# A helical minibinder against PemK

The starting design was a 78-residue minibinder that laid two helices against the bacterial growth inhibitor PemK. All structures and binding effects here were computed, and experiments might show something different.

Target sequence: MRRGDIVTVVIQGDYGKPRPALVIQSDLFSDHPSITILPITSDRRDGAPLFRLDVEPDAENGLRLPCQIMVDKAQTVRGEKIGDRIGRLTDDQMVAVNQALALWVGLG

Starting design: NNSSSSEGETEEERRIRERQIRAVIRLIRFNERQIRMLLEQLKSADGGLRRAIKKAIRDHRVGIKYLLKLIAALKAQQ

The two are predicted to dock like this:
Amino acid sequence: MRRGDIVTVVIQGDYGKPRPALVIQSDLFSDHPSITILPITSDRRDGAPLFRLDVEPDAENGLRLPCQIMVDKAQTVRGEKIGDRIGRLTDDQMVAVNQALALWVGLG
Amino acid sequence: NNSSSSEGETEEERRIRERQIRAVIRLIRFNERQIRMLLEQLKSADGGLRRAIKKAIRDHRVGIKYLLKLIAALKAQQ
Repeated sequence: MRRGDIVTVVIQGDYGKPRPALVIQSDLFSDHPSITILPITSDRRDGAPLFRLDVEPDAENGLRLPCQIMVDKAQTVRGEKIGDRIGRLTDDQMVAVNQALALWVGLG
Repeated sequence: NNSSSSEGETEEERRIRERQIRAVIRLIRFNERQIRMLLEQLKSADGGLRRAIKKAIRDHRVGIKYLLKLIAALKAQQ
């Protein structure tokens, strides 16, 4: 499991239903018992481009519907909450994620 | 002072959007500064270090393109 992978995760409050999520934890910390992720939703929302990043489904990312990465909902979960790896983002998409994260936390 | 008739955007909403645009611009300028530093380092780099620096420059340029699109999206919300 590496930064940029899309995995399934069980997030509290969703009746245990697995959801796709983007791994954003640095690979330097891959042995850490917890993993920091951004949730991915197919319940898209217009008007929030600063913290909702559109992603179209393709074979590499493993998504089945147009989705958004929720930069404003970063969560750190225990590693046992992480299920299957279903795909990954491209390097260019991860650059966009990095910029959105920097904006969200006030870096720059 | 024609705040209500055209689009429903309040004065407060416009001020928020303007602050957001300025924050994105500051981040673009940060990326530009990083590119300038990397171009200077490239002058003395070779081998794998040279390739790593070129990739970093490219990533900053991709980031700037993304941030410019973000500004356009913010302006379109009026």

On binder helix 1, Gln20 touched target Leu50, Val24 and Leu27 met target Leu103, Phe30 covered target Gly108, and Asn31 hydrogen-bonded to target Gln99. On helix 2, Asp59, Val62, Tyr66 and Leu67 followed the target helix from Asp92 to Gln99. Binder Leu70, Ala73, Leu74 and Gln77 then met the target loop from Gly47 to Leu50.

## Helix 2 against the target's helix and loop

The first design put glutamine in place of Asn31, methionine in place of both Lys55 and Tyr66, and isoleucine in place of Leu70. It was predicted to be deleterious. No reliable bound arrangement emerged, so the fate of the hydrogen bond to target Gln99 and of the neighboring packing was unknown. The starting sequence remained the working design.

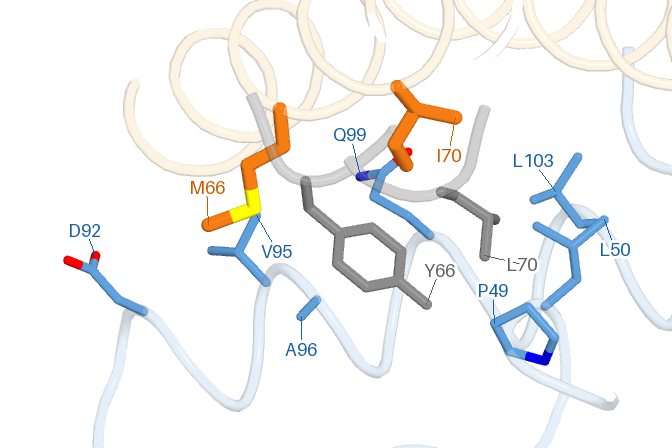
Methionine at 66 and isoleucine at 70 near target Pro49, Leu50, Ala96 and Gln99, with old side chains gray, new ones orange and target residues blue. Only one of the repeated predictions is pictured each time, with dashes for its possible hydrogen bonds; the text goes by what most predictions agree on, which may be fewer bonds.

Glutamine in place of both Tyr66 and Leu70, with isoleucine in place of Leu67, was computed to be unfavorable and was dropped. Again the binder could not be placed with confidence. Polar amides may have been poor partners for target Ala96, Pro49 and Leu50, but the three changes could not be separated.

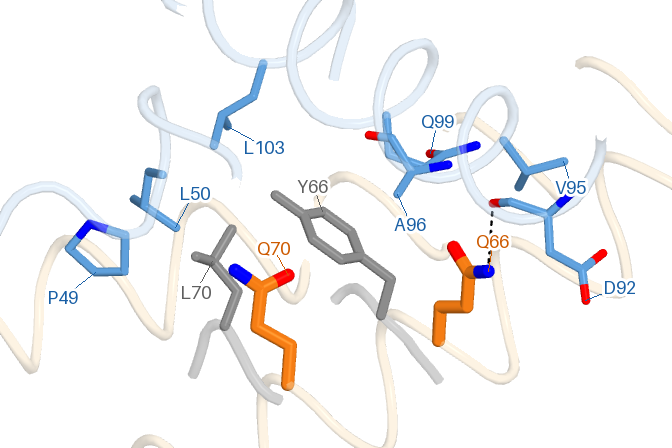
Glutamines at 66 and 70 near target Pro49, Leu50, Ala96 and Gln99.

Arginine in place of Leu70 was predicted to be neutral and was not retained. Leucine had rested on target Pro49 and Leu50. Arginine, with a long carbon stem and a polar tip, still met Leu50 and hydrogen-bonded to the backbone of target Ala48 and Pro49. Binder Val24 also gained target Leu50, and Tyr66 gained target Leu53, without any net benefit.

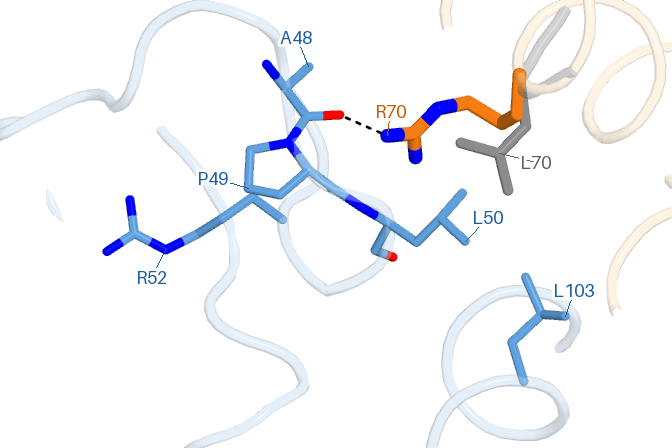
Arginine at 70 beside target Ala48, Pro49 and Leu50.

## The margins of the interface

With asparagine in place of Lys55, predicted affinity held level, and lysine stayed. It had only grazed target Asp91, so losing that contact apparently cost little.

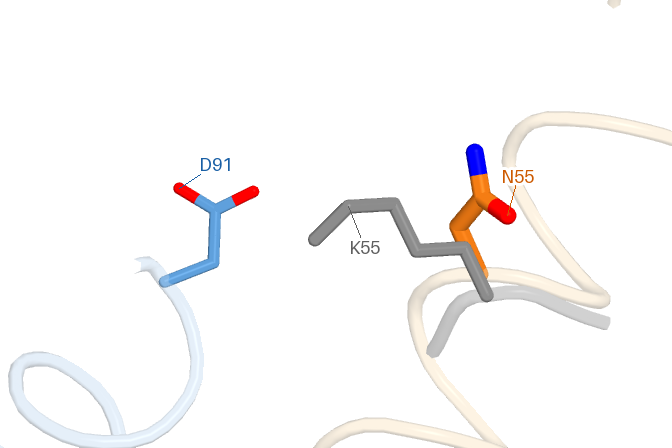
Asparagine at 55 near target Asp91.

Aspartate in place of Leu38 was predicted to be strongly beneficial, and this became the working design. Neither side chain on helix 1 touched the target consistently, so contacts did not explain the gain. An effect on the binder's own fold or charge was possible.

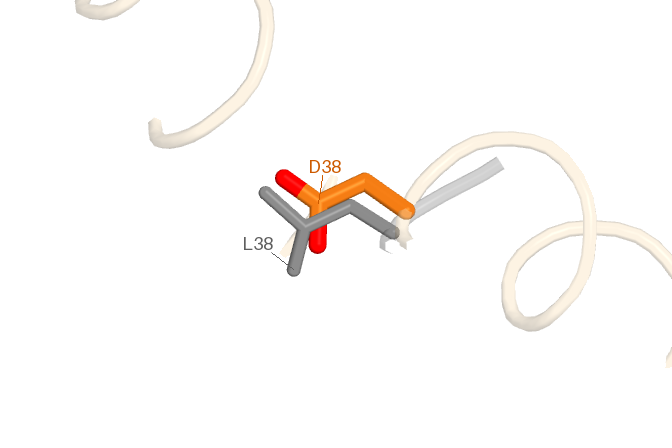
Aspartate at 38, with no target residue close enough to draw.

## The binding face of helix 2

The next design had glutamate in place of Lys55, serine in place of Val62, asparagine in place of Leu67 and isoleucine in place of Leu70. The modelled interface deteriorated, and the changes were discarded. Asn67 gained a hydrogen bond to target Gln99, but Ser62 lost target Asp92, and Ile70 left Pro49 and only brushed Leu50. Binder Asp59 and Leu74 also lost packing, suggesting a looser helix for which the new bond could not compensate.

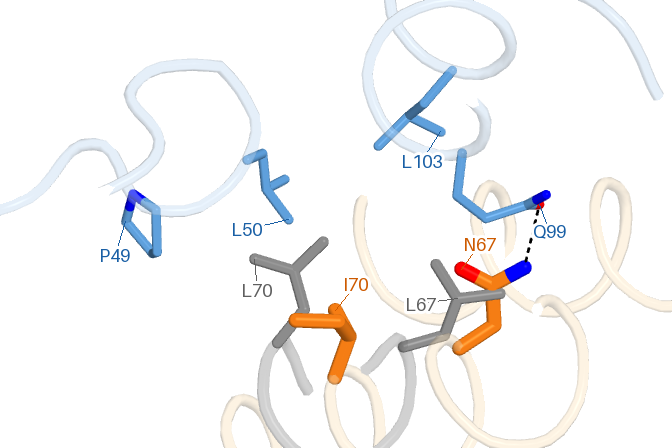
Isoleucine at 70 and asparagine at 67 near target Pro49, Leu50 and Gln99.

Tryptophan in place of Tyr66 was computed to be neutral and was set aside. The larger ring kept target Ala96 and Gln99 and also reached Leu53 and Ala100. There was room for it, but broader coverage alone brought no clear advantage.

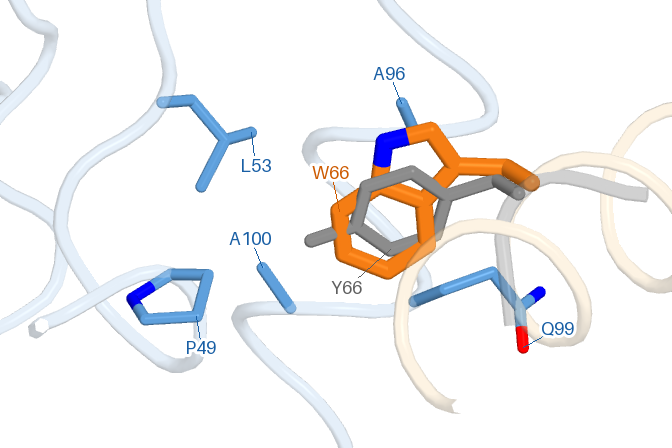
Tryptophan at 66 among target Leu53, Ala96, Gln99 and Ala100.

Tryptophan in place of Tyr66 was then combined with arginine in place of Leu70 and methionine in place of Gln77. Predicted affinity rose, and all three entered the working design. Trp66 made the same broad contact, while Arg70 lay against target Pro49 and Leu50 and hydrogen-bonded to the Pro49 backbone. Met77 traded glutamine's hydrogen bond to the target Gly47 backbone for packing on Gly47 and Pro49. Since the first two changes had been neutral singly, the gain could have come from methionine or from the combination.

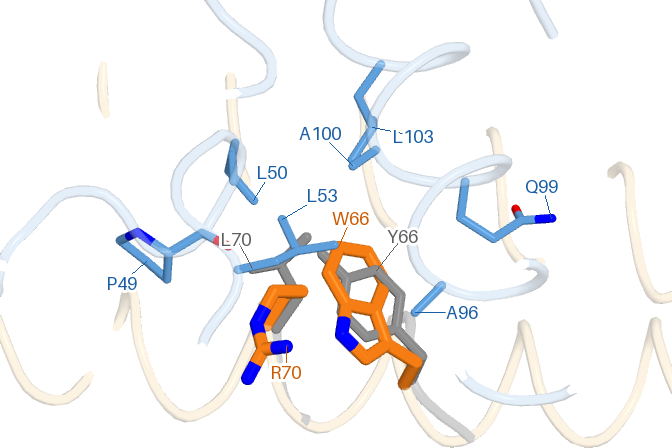
Tryptophan at 66 and arginine at 70 near target Pro49, Leu50, Leu53 and Ala96.

## Both helices and their outer surfaces

Phenylalanine in place of Leu27 was computed to be unfavorable, so leucine stayed. The ring kept target Ala102 and Leu103 but exchanged Gln99 for Leu107 and Gly108. Leucine's smaller shape probably fitted the target helix better.

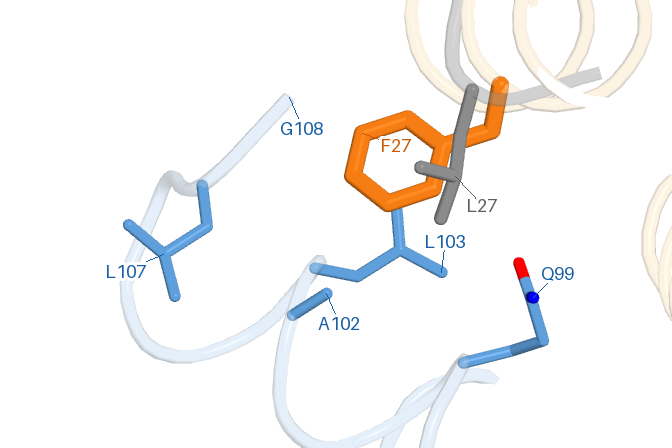
Phenylalanine at 27 near target Gln99, Ala102, Leu103, Leu107 and Gly108.

Predicted affinity fell sharply with glutamine in place of Gly63, lysine in place of Arg70, asparagine in place of Leu74 and histidine in place of Met77. No dependable complex was obtained, and none was kept. Gly63 had sat close to target Val95 and Gln99, where a side chain might crowd the interface, while the other three residues had covered the target loop. Either disturbance could have contributed.

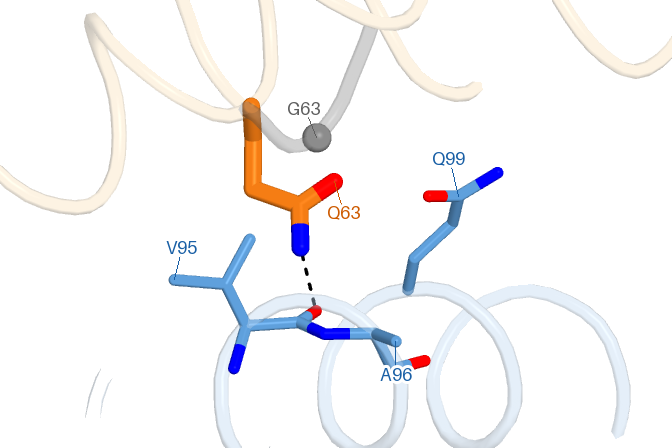
Glutamine at 63 near target Val95, Ala96 and Gln99.

Glutamate in place of Ala72 was predicted to be neutral and was not adopted. Neither residue made lasting contact with PemK, consistent with a tolerant position outside the interface.

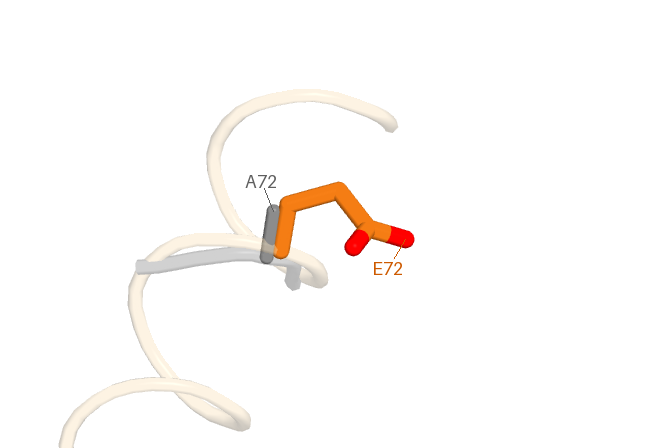
Glutamate at 72, with no target residue within drawing range.

Another design carried tryptophan in place of Gln20, lysine in place of Leu39, glutamate in place of Ala52 and leucine in place of Lys75. The modelled interface improved, and all four joined the working design. Glutamine had touched only target Leu50, whereas tryptophan also reached Phe51, a natural partner for an aromatic ring. The other three positions had no stable target contact before or after. Trp20 was thus a plausible contributor, though it was never tested alone.

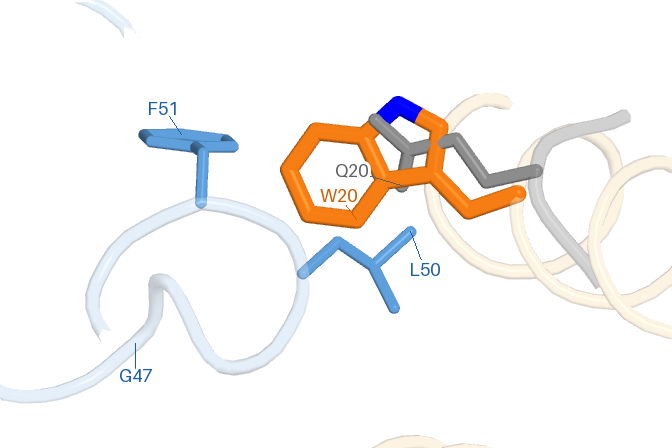
Tryptophan at 20 beside target Gly47, Leu50 and Phe51.

## Around target Gln99 and Leu103

Isoleucine in place of Leu67 was predicted to be strongly deleterious and was rejected. Leucine had packed against target Gln99, which isoleucine hardly reached, and binder Leu27 lost target Ala102 and Leu103. Isoleucine branches closer to the backbone, and that difference in shape may have disturbed how the two binder helices sat together.

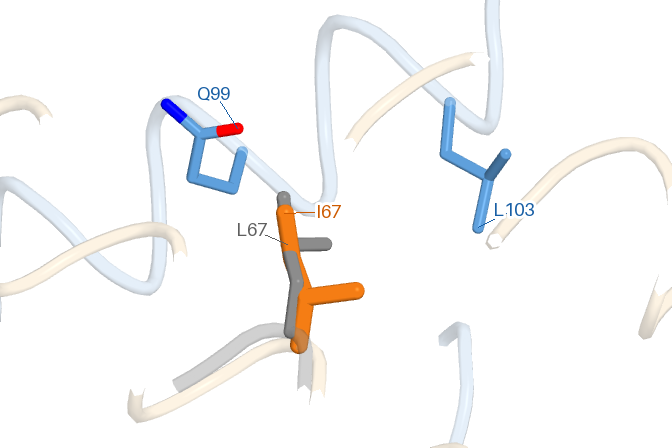
Isoleucine at 67 near target Gln99 and Leu103.

Leucine in place of Val24, methionine in place of Val62, isoleucine in place of Ala73 and lysine in place of Met77 were together computed to be unfavorable. The working design stood. Leu24 and Ile73 kept their predecessors' partners, but Met62 lost target Val95, and Lys77 only skimmed target Gly47 and Pro49. Binder Trp20, Leu27 and Leu74 also shed contacts, so the added bulk may have shifted the whole face.

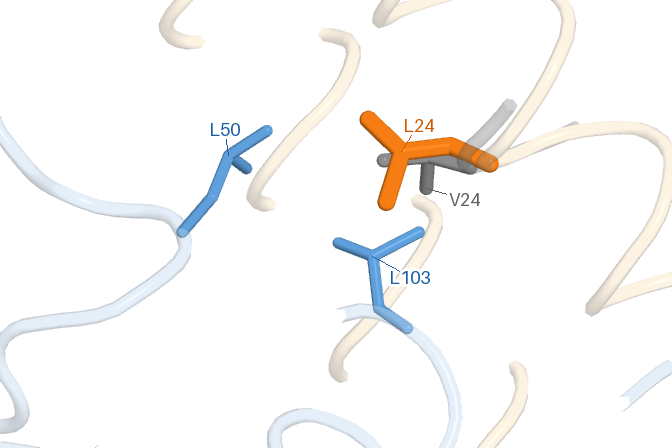
Leucine at 24 against target Leu50 and Leu103.

A design with asparagine in place of Arg58, isoleucine in place of Val62, glutamine in place of Leu67 and alanine in place of Arg70 was computed to be highly unfavorable. It had no trustworthy binding position and was discarded. The changes removed the charge behind Arg58's salt bridge to target Asp92, made position 67 polar, and shortened the side chain covering target Pro49 and Leu50. Their separate costs were unknown.

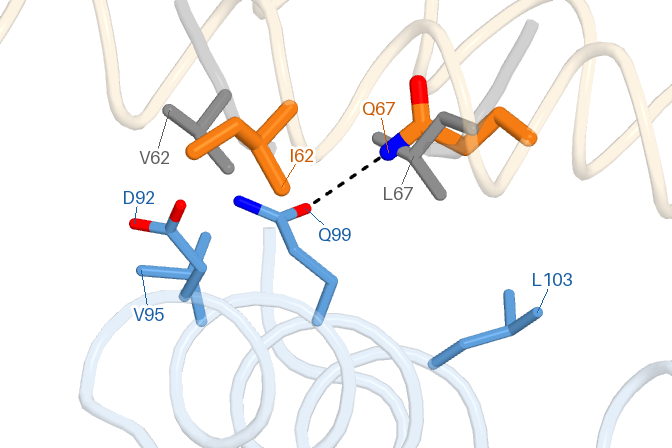
Isoleucine at 62 and glutamine at 67 near target Asp92, Val95, Gln99 and Leu103.

With phenylalanine in place of Leu67, the modelled interface deteriorated greatly, and leucine again stayed. The ring still met target Gln99, but binder Val24 lost target Leu103, and Leu27 lost Gln99 and Ala102. As with isoleucine, contacts disappeared on the other helix, suggesting that Leu67 helped position helix 1.

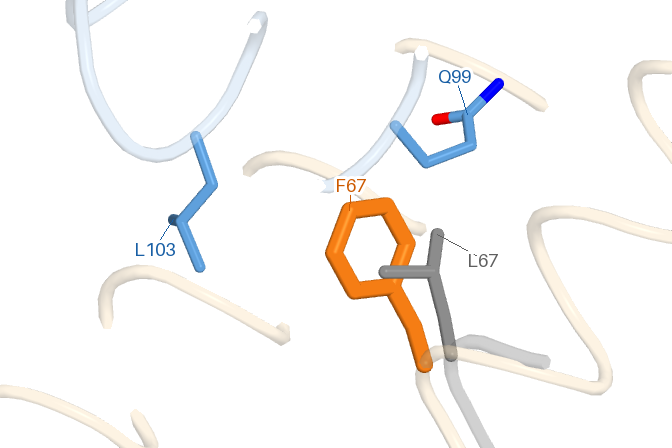
Phenylalanine at 67 near target Gln99 and Leu103.

Tyrosine in place of Val24 made predicted affinity fall steeply and was not kept. Valine had touched both target Leu50 and Leu103, while tyrosine retained only Leu50. Binder Trp20 lost target Phe51, and Leu27 lost Ala102 and Leu103, as though the ring had propped helix 1 away.

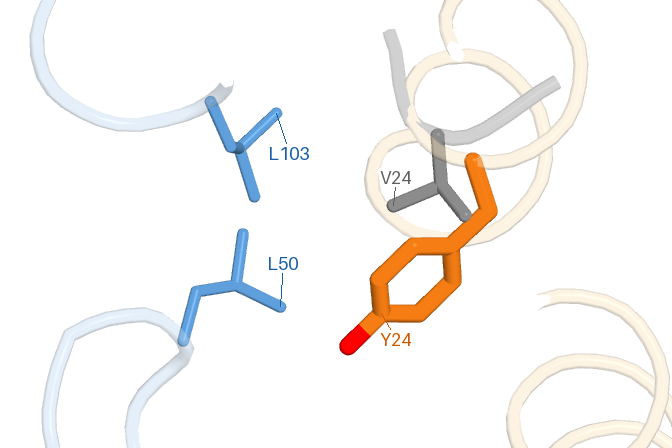
Tyrosine at 24 near target Leu50 and Leu103.

## Helix 1 beside target Leu50 and Phe51

Glycine in place of Asn1, glutamate in place of Trp20 and methionine in place of Gln41 were jointly predicted to be deleterious, and were dropped. Positions 1 and 41 had no regular target contact either way. Glu20 kept target Leu50 but lost Phe51, making a charged group on this hydrophobic patch the likeliest cause, though not an isolated one.

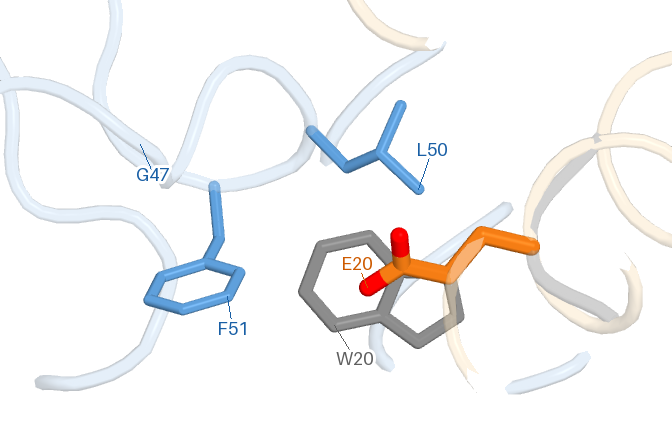
Glutamate at 20 near target Gly47, Leu50 and Phe51.

## What PemK wants from a binder

The best design carried Trp20, Asp38, Lys39, Glu52, Trp66, Arg70, Leu75 and Met77. Its interface was modelled with confidence, and it was predicted to bind far better than the start.

Final design: NNSSSSEGETEEERRIRERWIRAVIRLIRFNERQIRMDKEQLKSADGGLRREIKKAIRDHRVGIKWLLKRIAALLAMQ

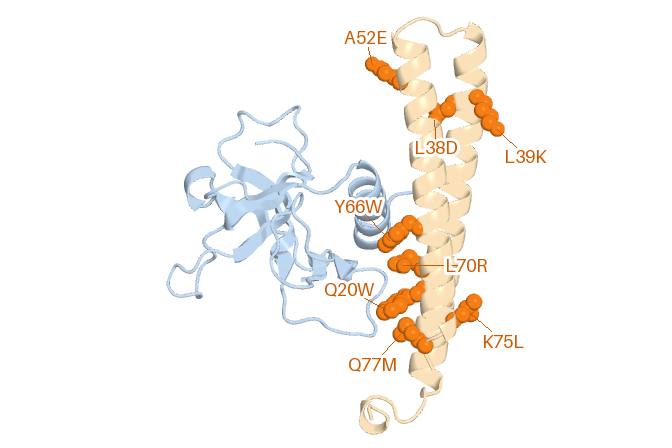
The final complex, with the target pale blue, the binder pale orange and side chains differing from the start as orange spheres.

The predictions favored a closely fitted aliphatic center: binder Val24, Leu27 and Leu67 against target Leu50, Gln99, Ala102 and Leu103. Aromatic rings at any of these three binder positions, or isoleucine at 67, were the clearest changes to avoid.

Larger side chains fitted around that center, although their computed gains came only in combinations. Binder Trp20 covered target Leu50 and Phe51, Trp66 spanned target Leu53 and the neighboring helix, and Arg70, Leu74 and Met77 lined the Pro49 loop. Designs that broadly shortened these side chains or made them polar fared worse.

The best model also retained binder Val62 on target Val95, Asn31's hydrogen bond to target Gln99 and Arg58's salt bridge to target Asp92, none tested singly. Finally, the predictions strongly favored aspartate over leucine at binder position 38, despite its lack of steady contact with PemK.